# Shaping a minibinder against a cAMP-binding domain

Our target is a cAMP-binding domain from Sphingobacterium, of the kind found in CRP and in regulatory subunits of cAMP-dependent protein kinases. The site is mostly helical, with a neighbouring loop along one edge, and our binder is a helical protein of 63 residues.

Here is the target: MKREKYIELNDYLSRIQGDWEVRYPGLERHLQLEQLCSHEWLHYEPGCSYLVLEGVLGKYKKKSPQRYVIRAEPILTALEPSPTRFKALSDALLYKIDQQSLYELHWVYTDMIQLNHRIWLDHHKYLEYRTNLLEQPKGERLDIFRKDYQAVIPLITRKELAQYLSISEEYLRQLF

And here is the starting binder: MKKEKISREEAFSYVLLFQSLLEQGKYKAVKEIIEYFKKRGFEANKFLKLTIKEFEKFLKEIS

In silico complex, binder last:
Amino acid sequence: MKREKYIELNDYLSRIQGDWEVRYPGLERHLQLEQLCSHEWLHYEPGCSYLVLEGVLGKYKKKSPQRYVIRAEPILTALEPSPTRFKALSDALLYKIDQQSLYELHWVYTDMIQLNHRIWLDHHKYLEYRTNLLEQPKGERLDIFRKDYQAVIPLITRKELAQYLSISEEYLRQLF
Amino acid sequence: MKKEKISREEAFSYVLLFQSLLEQGKYKAVKEIIEYFKKRGFEANKFLKLTIKEFEKFLKEIS
Repeated sequence: MKREKYIELNDYLSRIQGDWEVRYPGLERHLQLEQLCSHEWLHYEPGCSYLVLEGVLGKYKKKSPQRYVIRAEPILTALEPSPTRFKALSDALLYKIDQQSLYELHWVYTDMIQLNHRIWLDHHKYLEYRTNLLEQPKGERLDIFRKDYQAVIPLITRKELAQYLSISEEYLRQLF
Repeated sequence: MKKEKISREEAFSYVLLFQSLLEQGKYKAVKEIIEYFKKRGFEANKFLKLTIKEFEKFLKEIS
């Protein structure tokens, strides 16, 4: 029974490729579990793919919030270190696929690159999320963000939220 | 015209390179690498040809 064990994976992959279980039987055998405690930094490992199963992570450049990652959302790491790092904002559980497992999947499934294309198209929207949010009127940003990332709100300070939304703390207080 | 021989491991390294560049928002670099392969008229294995095609589609879809 895969129901509870792979719910988040199925939520993610069904959005991207509805028949993934048929096309890629045994994909789940390449998944490793990674557990983080609240406030722990995700160790940088080049060329990995992660999927959040439980909890919330934030992407930071120093203390500047860049992105949030919630249940059934991916993290893809670059081949070289970045000034941005991921921090667990709660206890978190992730699936991980490292470079070697990605290589093995591409060896086994000749059409794996087509799944990668869909994964990257989906991932691109997370990379552009904040840019698109900041193009919205300041008065609408909190409601848009709350709708998409409600789980994040109780885990960050009002100061950080104001910084992410690019509005003053005083203005943010008026919007509550 | 002589075929360019690229191993499957070598082709996969380009998948990782493109992923890394796209994650960093370096779309121009990806486009330049794709144009490099196209201009050389390389005869890549099926996997590399498909890889280039999928990244080309990605760049077109986000433009």

The binder's first helix runs from target Tyr103 and Trp107, past Leu79 in the loop, to Trp120. Its third helix follows target Ile113, His117 and His124. Every structure and outcome we'll see is a computed estimate, and nothing has been measured. Each round alters the current lead, our best design up to then, and is judged against it.

## Round 1: L16V

In the L16V variant, the predicted interaction with the target is weakened. Binder Leu16, in the first helix, rests against target Leu79 and Gln99. With valine there, the binder has no reliable placement. Valine is shorter and less comfortable in a helix, so either reach or helix stability may suffer. We keep leucine.

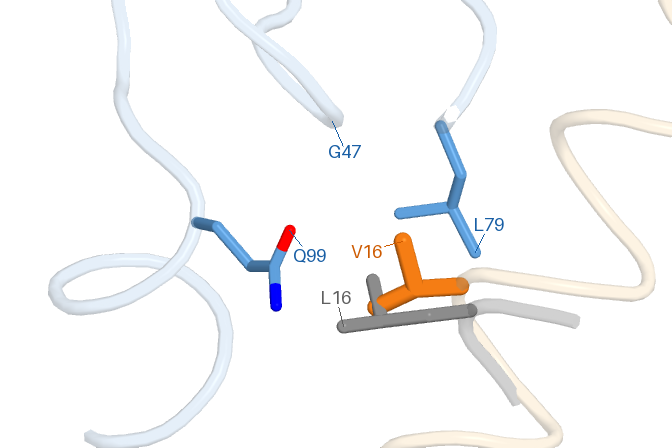
L16V beside target Gly47, Leu79 and Gln99, with the old side chain gray, the new one orange and target residues blue. Each close-up shows one of several predicted models, with close polar atoms joined by dashes; a bond that most other predictions lack is treated as absent in the text.

## Round 2: L16E/I62T

For L16E/I62T, the model reports impaired binding. The pair puts a charge where binder Leu16 meets target Leu79, and a small polar group where binder Ile62, ending the third helix, meets target His124. The binding geometry becomes uncertain. Losing hydrophobic surface is a plausible cause, though we can't divide the blame. Neither swap stays.

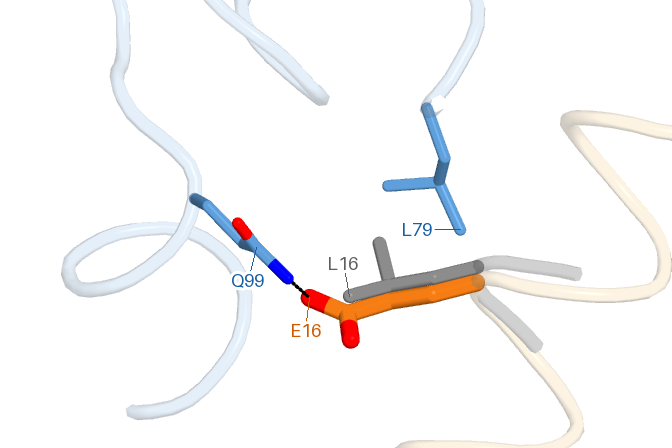
L16E with target Leu79 and Gln99.

## Round 3: F58G

F58G is likely to be detrimental to binding. Binder Phe58, in the third helix, lies against target His117, Trp120, Leu121 and His124. Glycine removes the ring and tends to loosen a helix, either of which could explain why no convincing complex emerges. Phenylalanine stays.

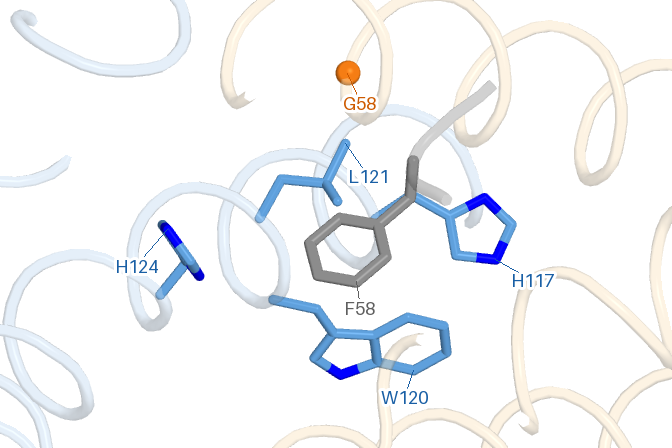
F58G among target His117, Trp120, Leu121 and His124.

## Round 4: Q24E

If we made Q24E, binding would probably improve. Binder Gln24, at the end of the first helix, leans on target Ala78, whereas glutamate only grazes it. The contacts don't explain this gain. The variant becomes the current lead.

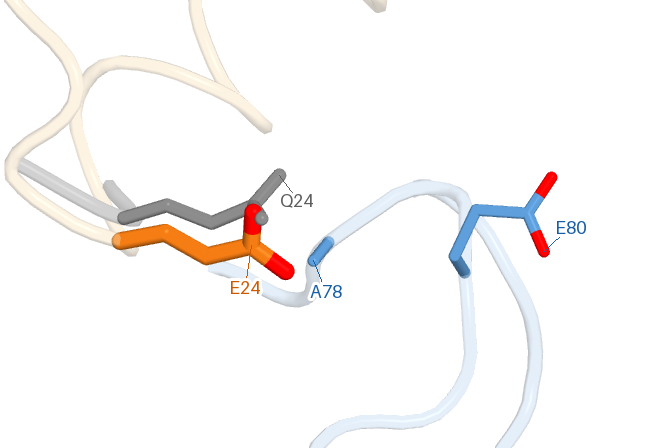
Q24E near target Ala78 and Glu80.

## Round 5: F58I/I62V

After F58I/I62V, the computed affinity is lower. Binder Ile58 still meets target His117 and Trp120 but misses Leu121 and His124. Binder Val62 keeps its predecessor's contact with His124, and binder Glu23 picks up target Leu127. As with glycine, the result suggests that position 58 needs a broad side chain, although the valine may share the cost. The lead stands.

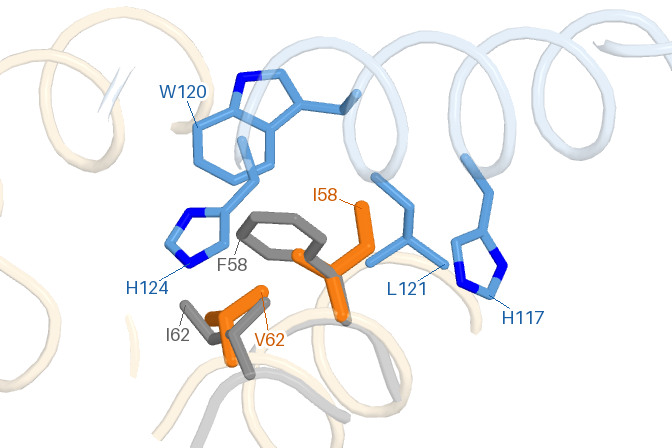
F58I/I62V with target His117, Trp120, Leu121 and His124.

## Round 6: R8L/L50R

The R8L/L50R variant should bind far less tightly than the current lead. Binder Arg8, early in the first helix, lies against target Trp107, and binder Leu50, in the third, against target Ile113. With both replaced, the model can't settle on a binding mode. A charge probably suits Ile113 poorly, and leucine lacks arginine's flat, charged end for stacking on tryptophan. We drop both.

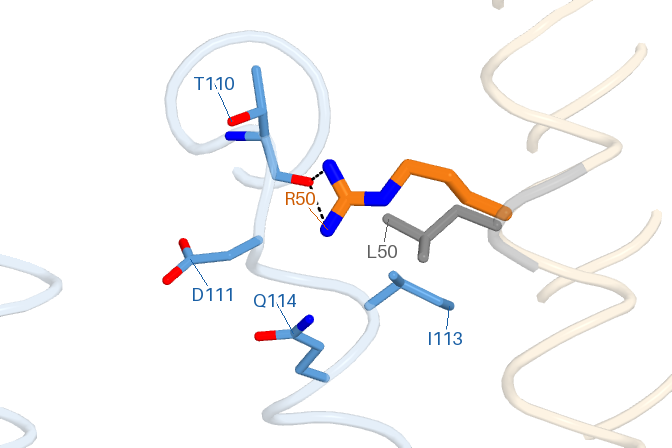
L50R near target Thr110, Asp111, Ile113 and Gln114.

## Round 7: L16Q/E24R

With L16Q/E24R, the modelled interaction is weakened. Binder Gln16 keeps leucine's contacts with target Leu79 and Gln99, and adds hydrogen bonds to Gln99 and the backbone of Gly47. Binder Arg24 forms a salt bridge with target Glu80. Meanwhile, binder Ser20 loses its hydrogen bond to the Leu79 backbone.

Polar groups must give up water to pair, so these new bonds may not repay their cost. The lead is unchanged.

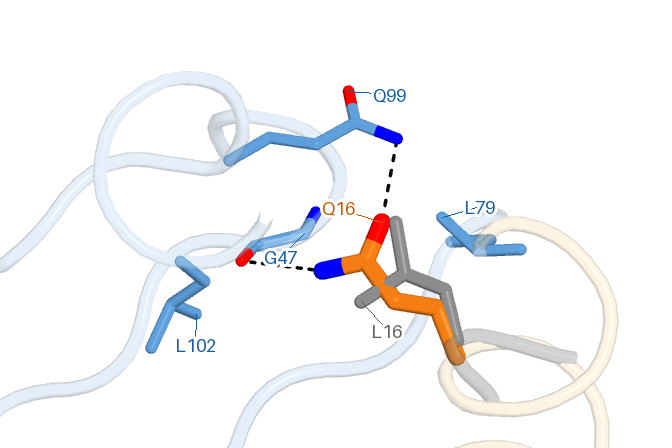
L16Q with target Gly47, Leu79, Gln99 and Leu102.

## Round 8: R8K/E9D

The prediction for R8K/E9D is greatly impaired binding. In the current lead, binder Arg8 meets target Trp107, while binder Glu9 touches and hydrogen-bonds to target Tyr103. Both charges survive the swaps, yet no dependable complex appears. Shape seems to matter here: lysine has no flat end, and aspartate has less reach. Neither is kept.

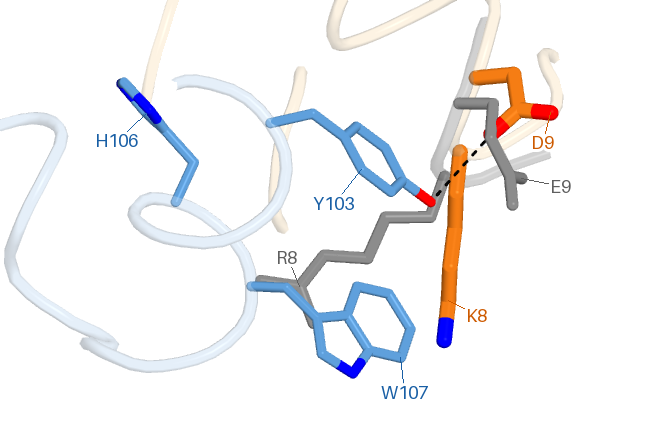
R8K/E9D beside target Tyr103, His106 and Trp107.

## Round 9: L22F

L22F is likely to hurt binding. At binder position 22, late in the first helix, leucine and phenylalanine both contact target Trp120. Elsewhere, binder Glu24 gains a hydrogen bond to target Ser82 and binder Tyr27 settles against target His124, but binder Ser20 again loses its bond to the Leu79 backbone. The bulkier ring may nudge the helix out of place. We keep leucine.

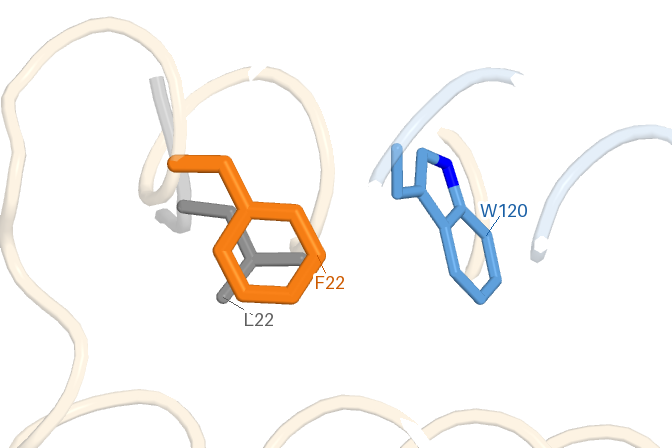
L22F against target Trp120.

## Round 10: R8A/F55R

If we made R8A/F55R, binding would probably be severely compromised. Alanine removes most of the binder side chain that meets target Trp107. Binder Phe55, in the third helix, only brushes target Ile113 in this lead, but arginine brings a charge into that hydrophobic neighbourhood. Either could account for the variant having no clear placement, and both are discarded.

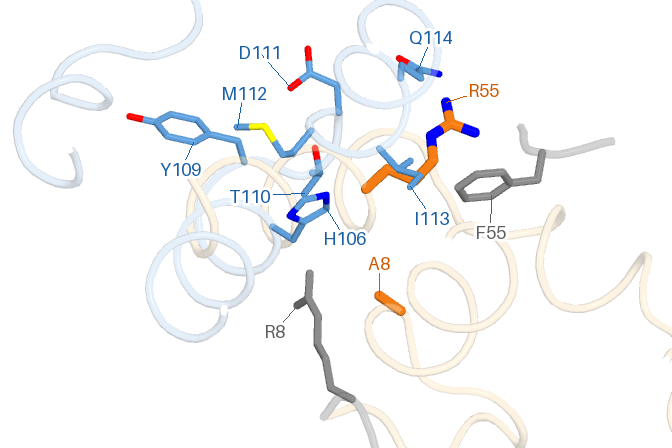
R8A/F55R laid onto the earlier design's pose, with target residues including His106, Thr110 and Ile113.

## Round 11: E9R/Y27Q

After E9R/Y27Q, the expected affinity is much lower. The first swap reverses the charge of the binder residue that hydrogen-bonds to target Tyr103. The second replaces binder Tyr27, in the second helix, which hydrogen-bonds to target His124. The model no longer docks the binder with any certainty, perhaps because both ends of the interface are disturbed. We keep the lead.

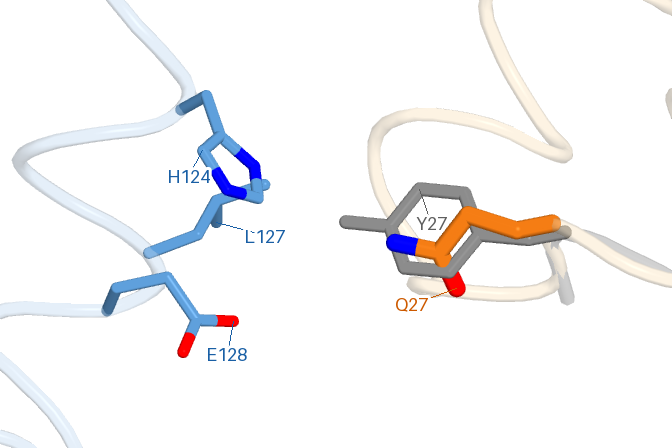
Y27Q laid onto the earlier design's pose, near target His124, Leu127 and Glu128.

## Round 12: S13G

The S13G variant should bind about as well as the current lead. Binder Ser13, in the first helix, only skims target Leu79, and glycine does the same. This side chain apparently contributes little. With nothing gained, we leave serine in place.

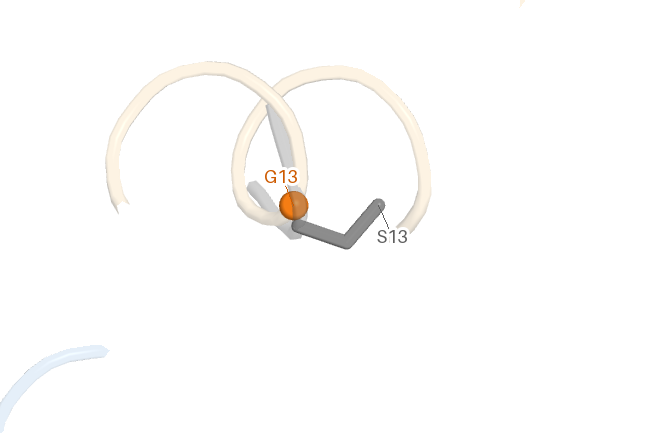
S13G, with no target residue close enough to be drawn.

## Round 13: L22A

In the L22A variant, the predicted interaction is greatly weakened. Alanine cuts back the binder side chain that meets target Trp120, and the position of the whole binder becomes doubtful. Taken with the phenylalanine result, this suggests a space that needs filling, with leucine close to the ideal size. Leu22 stays.

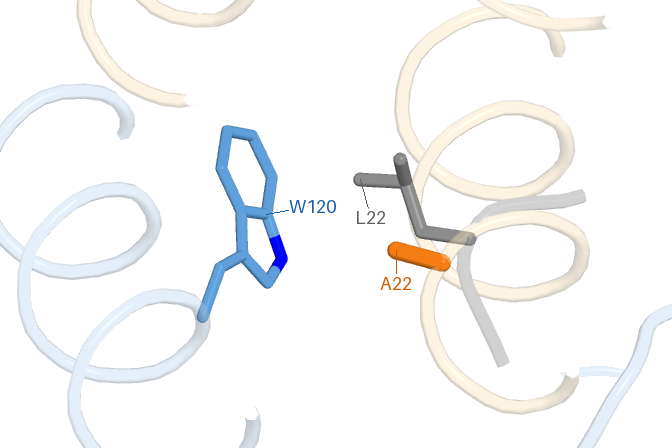
L22A beside target Trp120.

## Round 14: R8F/S13Q

For R8F/S13Q, the model reports improved binding. Where binder Arg8 met only target Trp107, Phe8 nestles among Tyr103, His106 and Trp107. Binder Gln13 makes no consistent contact with the target. A flat ring suits such an aromatic cluster, though glutamine could also help by favouring a helix more than serine does, and we can't separate the two. Both enter the current lead.

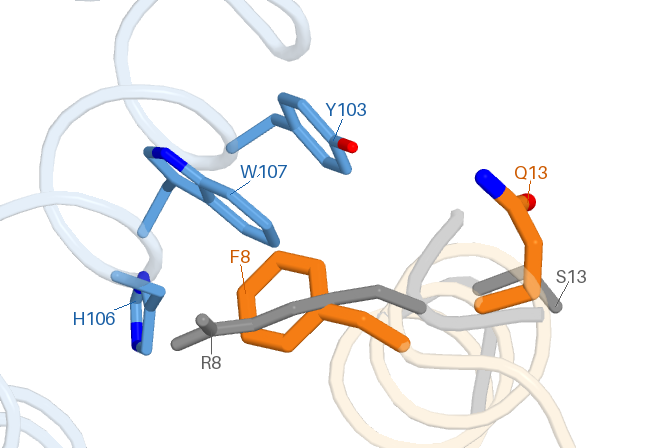
R8F/S13Q with target Tyr103, His106 and Trp107.

## Round 15: F8W/S20V

F8W/S20V is likely to be very detrimental to binding. Binder Trp8 keeps target Tyr103 and Trp107 but loses His106. Binder Val20 still touches target Ala78 and Leu79, but has no hydroxyl to make serine's hydrogen bond to the Leu79 backbone. Binder Gln19 gains a bond to target Trp120, evidently too little to compensate. An oversized ring, the missing hydroxyl or both may be responsible. We take neither swap.

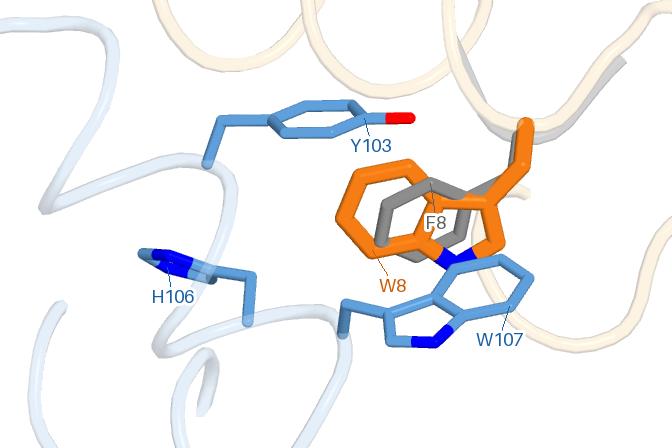
F8W among target Tyr103, His106 and Trp107.

## Round 16: T51I/F55Y

If we made T51I/F55Y, binding would probably improve. Binder position 51, in the third helix, contacts target Ile113 before and after, but isoleucine offers it a more hydrophobic partner. Binder Phe55, which in this lead rests on target Trp120, gives way to a tyrosine that hydrogen-bonds to target Asn116. Binder Glu54 also gains a bond to target Gln114, while lying less closely against His117. Either swap could be helping, and we carry both forward.

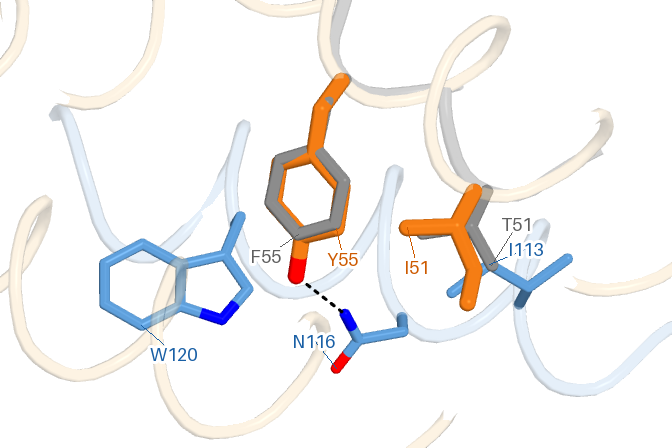
T51I/F55Y with target Ile113, Asn116 and Trp120.

## Round 17: I51T/E54W

After I51T/E54W, the computed affinity is far lower. The restored binder Thr51 hardly reaches target Ile113. Binder Trp54 covers target Ile113, Gln114 and His117, but glutamate's side-chain hydrogen bonds to the last two are gone, leaving a bond from the binder's backbone to His117. Binder Phe58 also loses touch with His117. The large ring may crowd a spot that prefers a polar partner, though the threonine may cost something too. The lead holds.

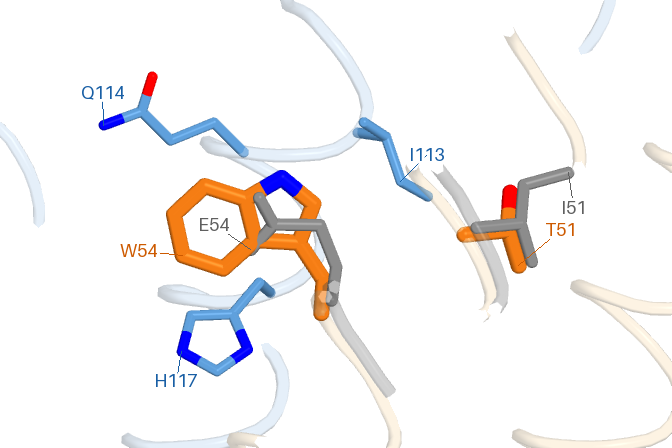
I51T/E54W with target Ile113, Gln114 and His117.

## Round 18: Q19N

The Q19N variant should bind more tightly than the current lead. In that lead, binder Gln19, in the first helix, simply rests against target Trp120. Asparagine keeps the contact and hydrogen-bonds to both Trp120 and Asn116. The chemistry is the same amide on a shorter arm, which seems to place it better between these partners. We keep the swap.

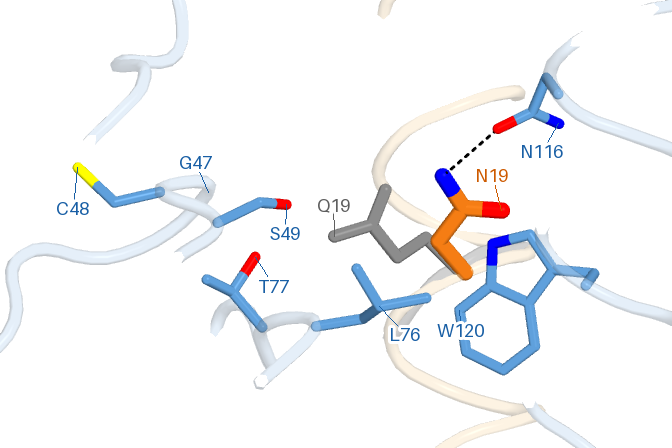
Q19N with target residues including Leu76, Asn116 and Trp120.

## What the target asks of a binder

The best design overall carries R8F/S13Q/Q19N/Q24E/T51I/F55Y. It is predicted to bind far better than the start, and its interface is modelled with confidence.

Here is its sequence: MKKEKISFEEAFQYVLLFNSLLEEGKYKAVKEIIEYFKKRGFEANKFLKLIIKEYEKFLKEIS

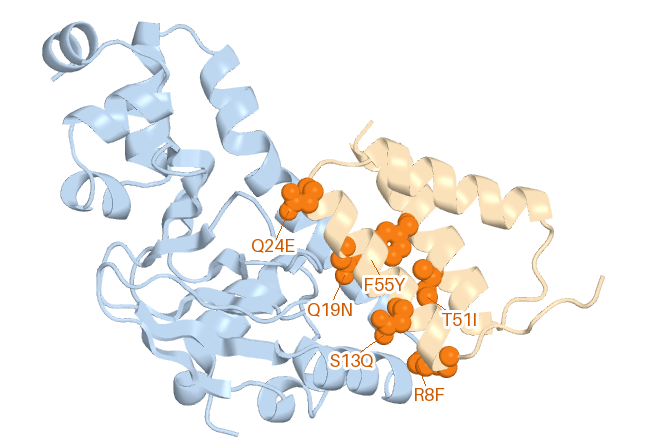
The whole final complex, with the target pale blue, the binder pale orange and the side chains that differ from the start as orange spheres.

The predictions favour hydrophobic side chains sized to their surroundings. Binder Phe8 and Phe12 cover the aromatic patch around target Tyr103 and His106, and binder Phe58 spans target His117 to His124. Leucine is preferred at binder position 16, against target Leu79, and at 22, against target Trp120. Binder Val15, Leu50 and Ile51 gather around target Ile113. The single swaps make the clearest case, at positions 16, 22 and 58, while Phe12 and Val15 remain untested.

Between these contacts, the predictions favour well-placed polar groups. Binder Asn19 and Tyr55 both bond to target Asn116, binder Ser20 to the target's Leu79 backbone, and binder Glu54 to target Gln114 and His117. At the edge, glutamate is preferred at binder position 24, where it ends up bonded to target Ser82.

They argue against shrinking binder positions 16, 22 or 58, or enlarging 22. Less certainly, since these swaps come in pairs, they discourage polar residues at 16, arginine near target Ile113, tryptophan at 8 or 54, and losing the hydroxyl at 20. On this target, added hydrogen bonds or a salt bridge can still accompany weaker predicted binding, so judge each new contact together with what it displaces.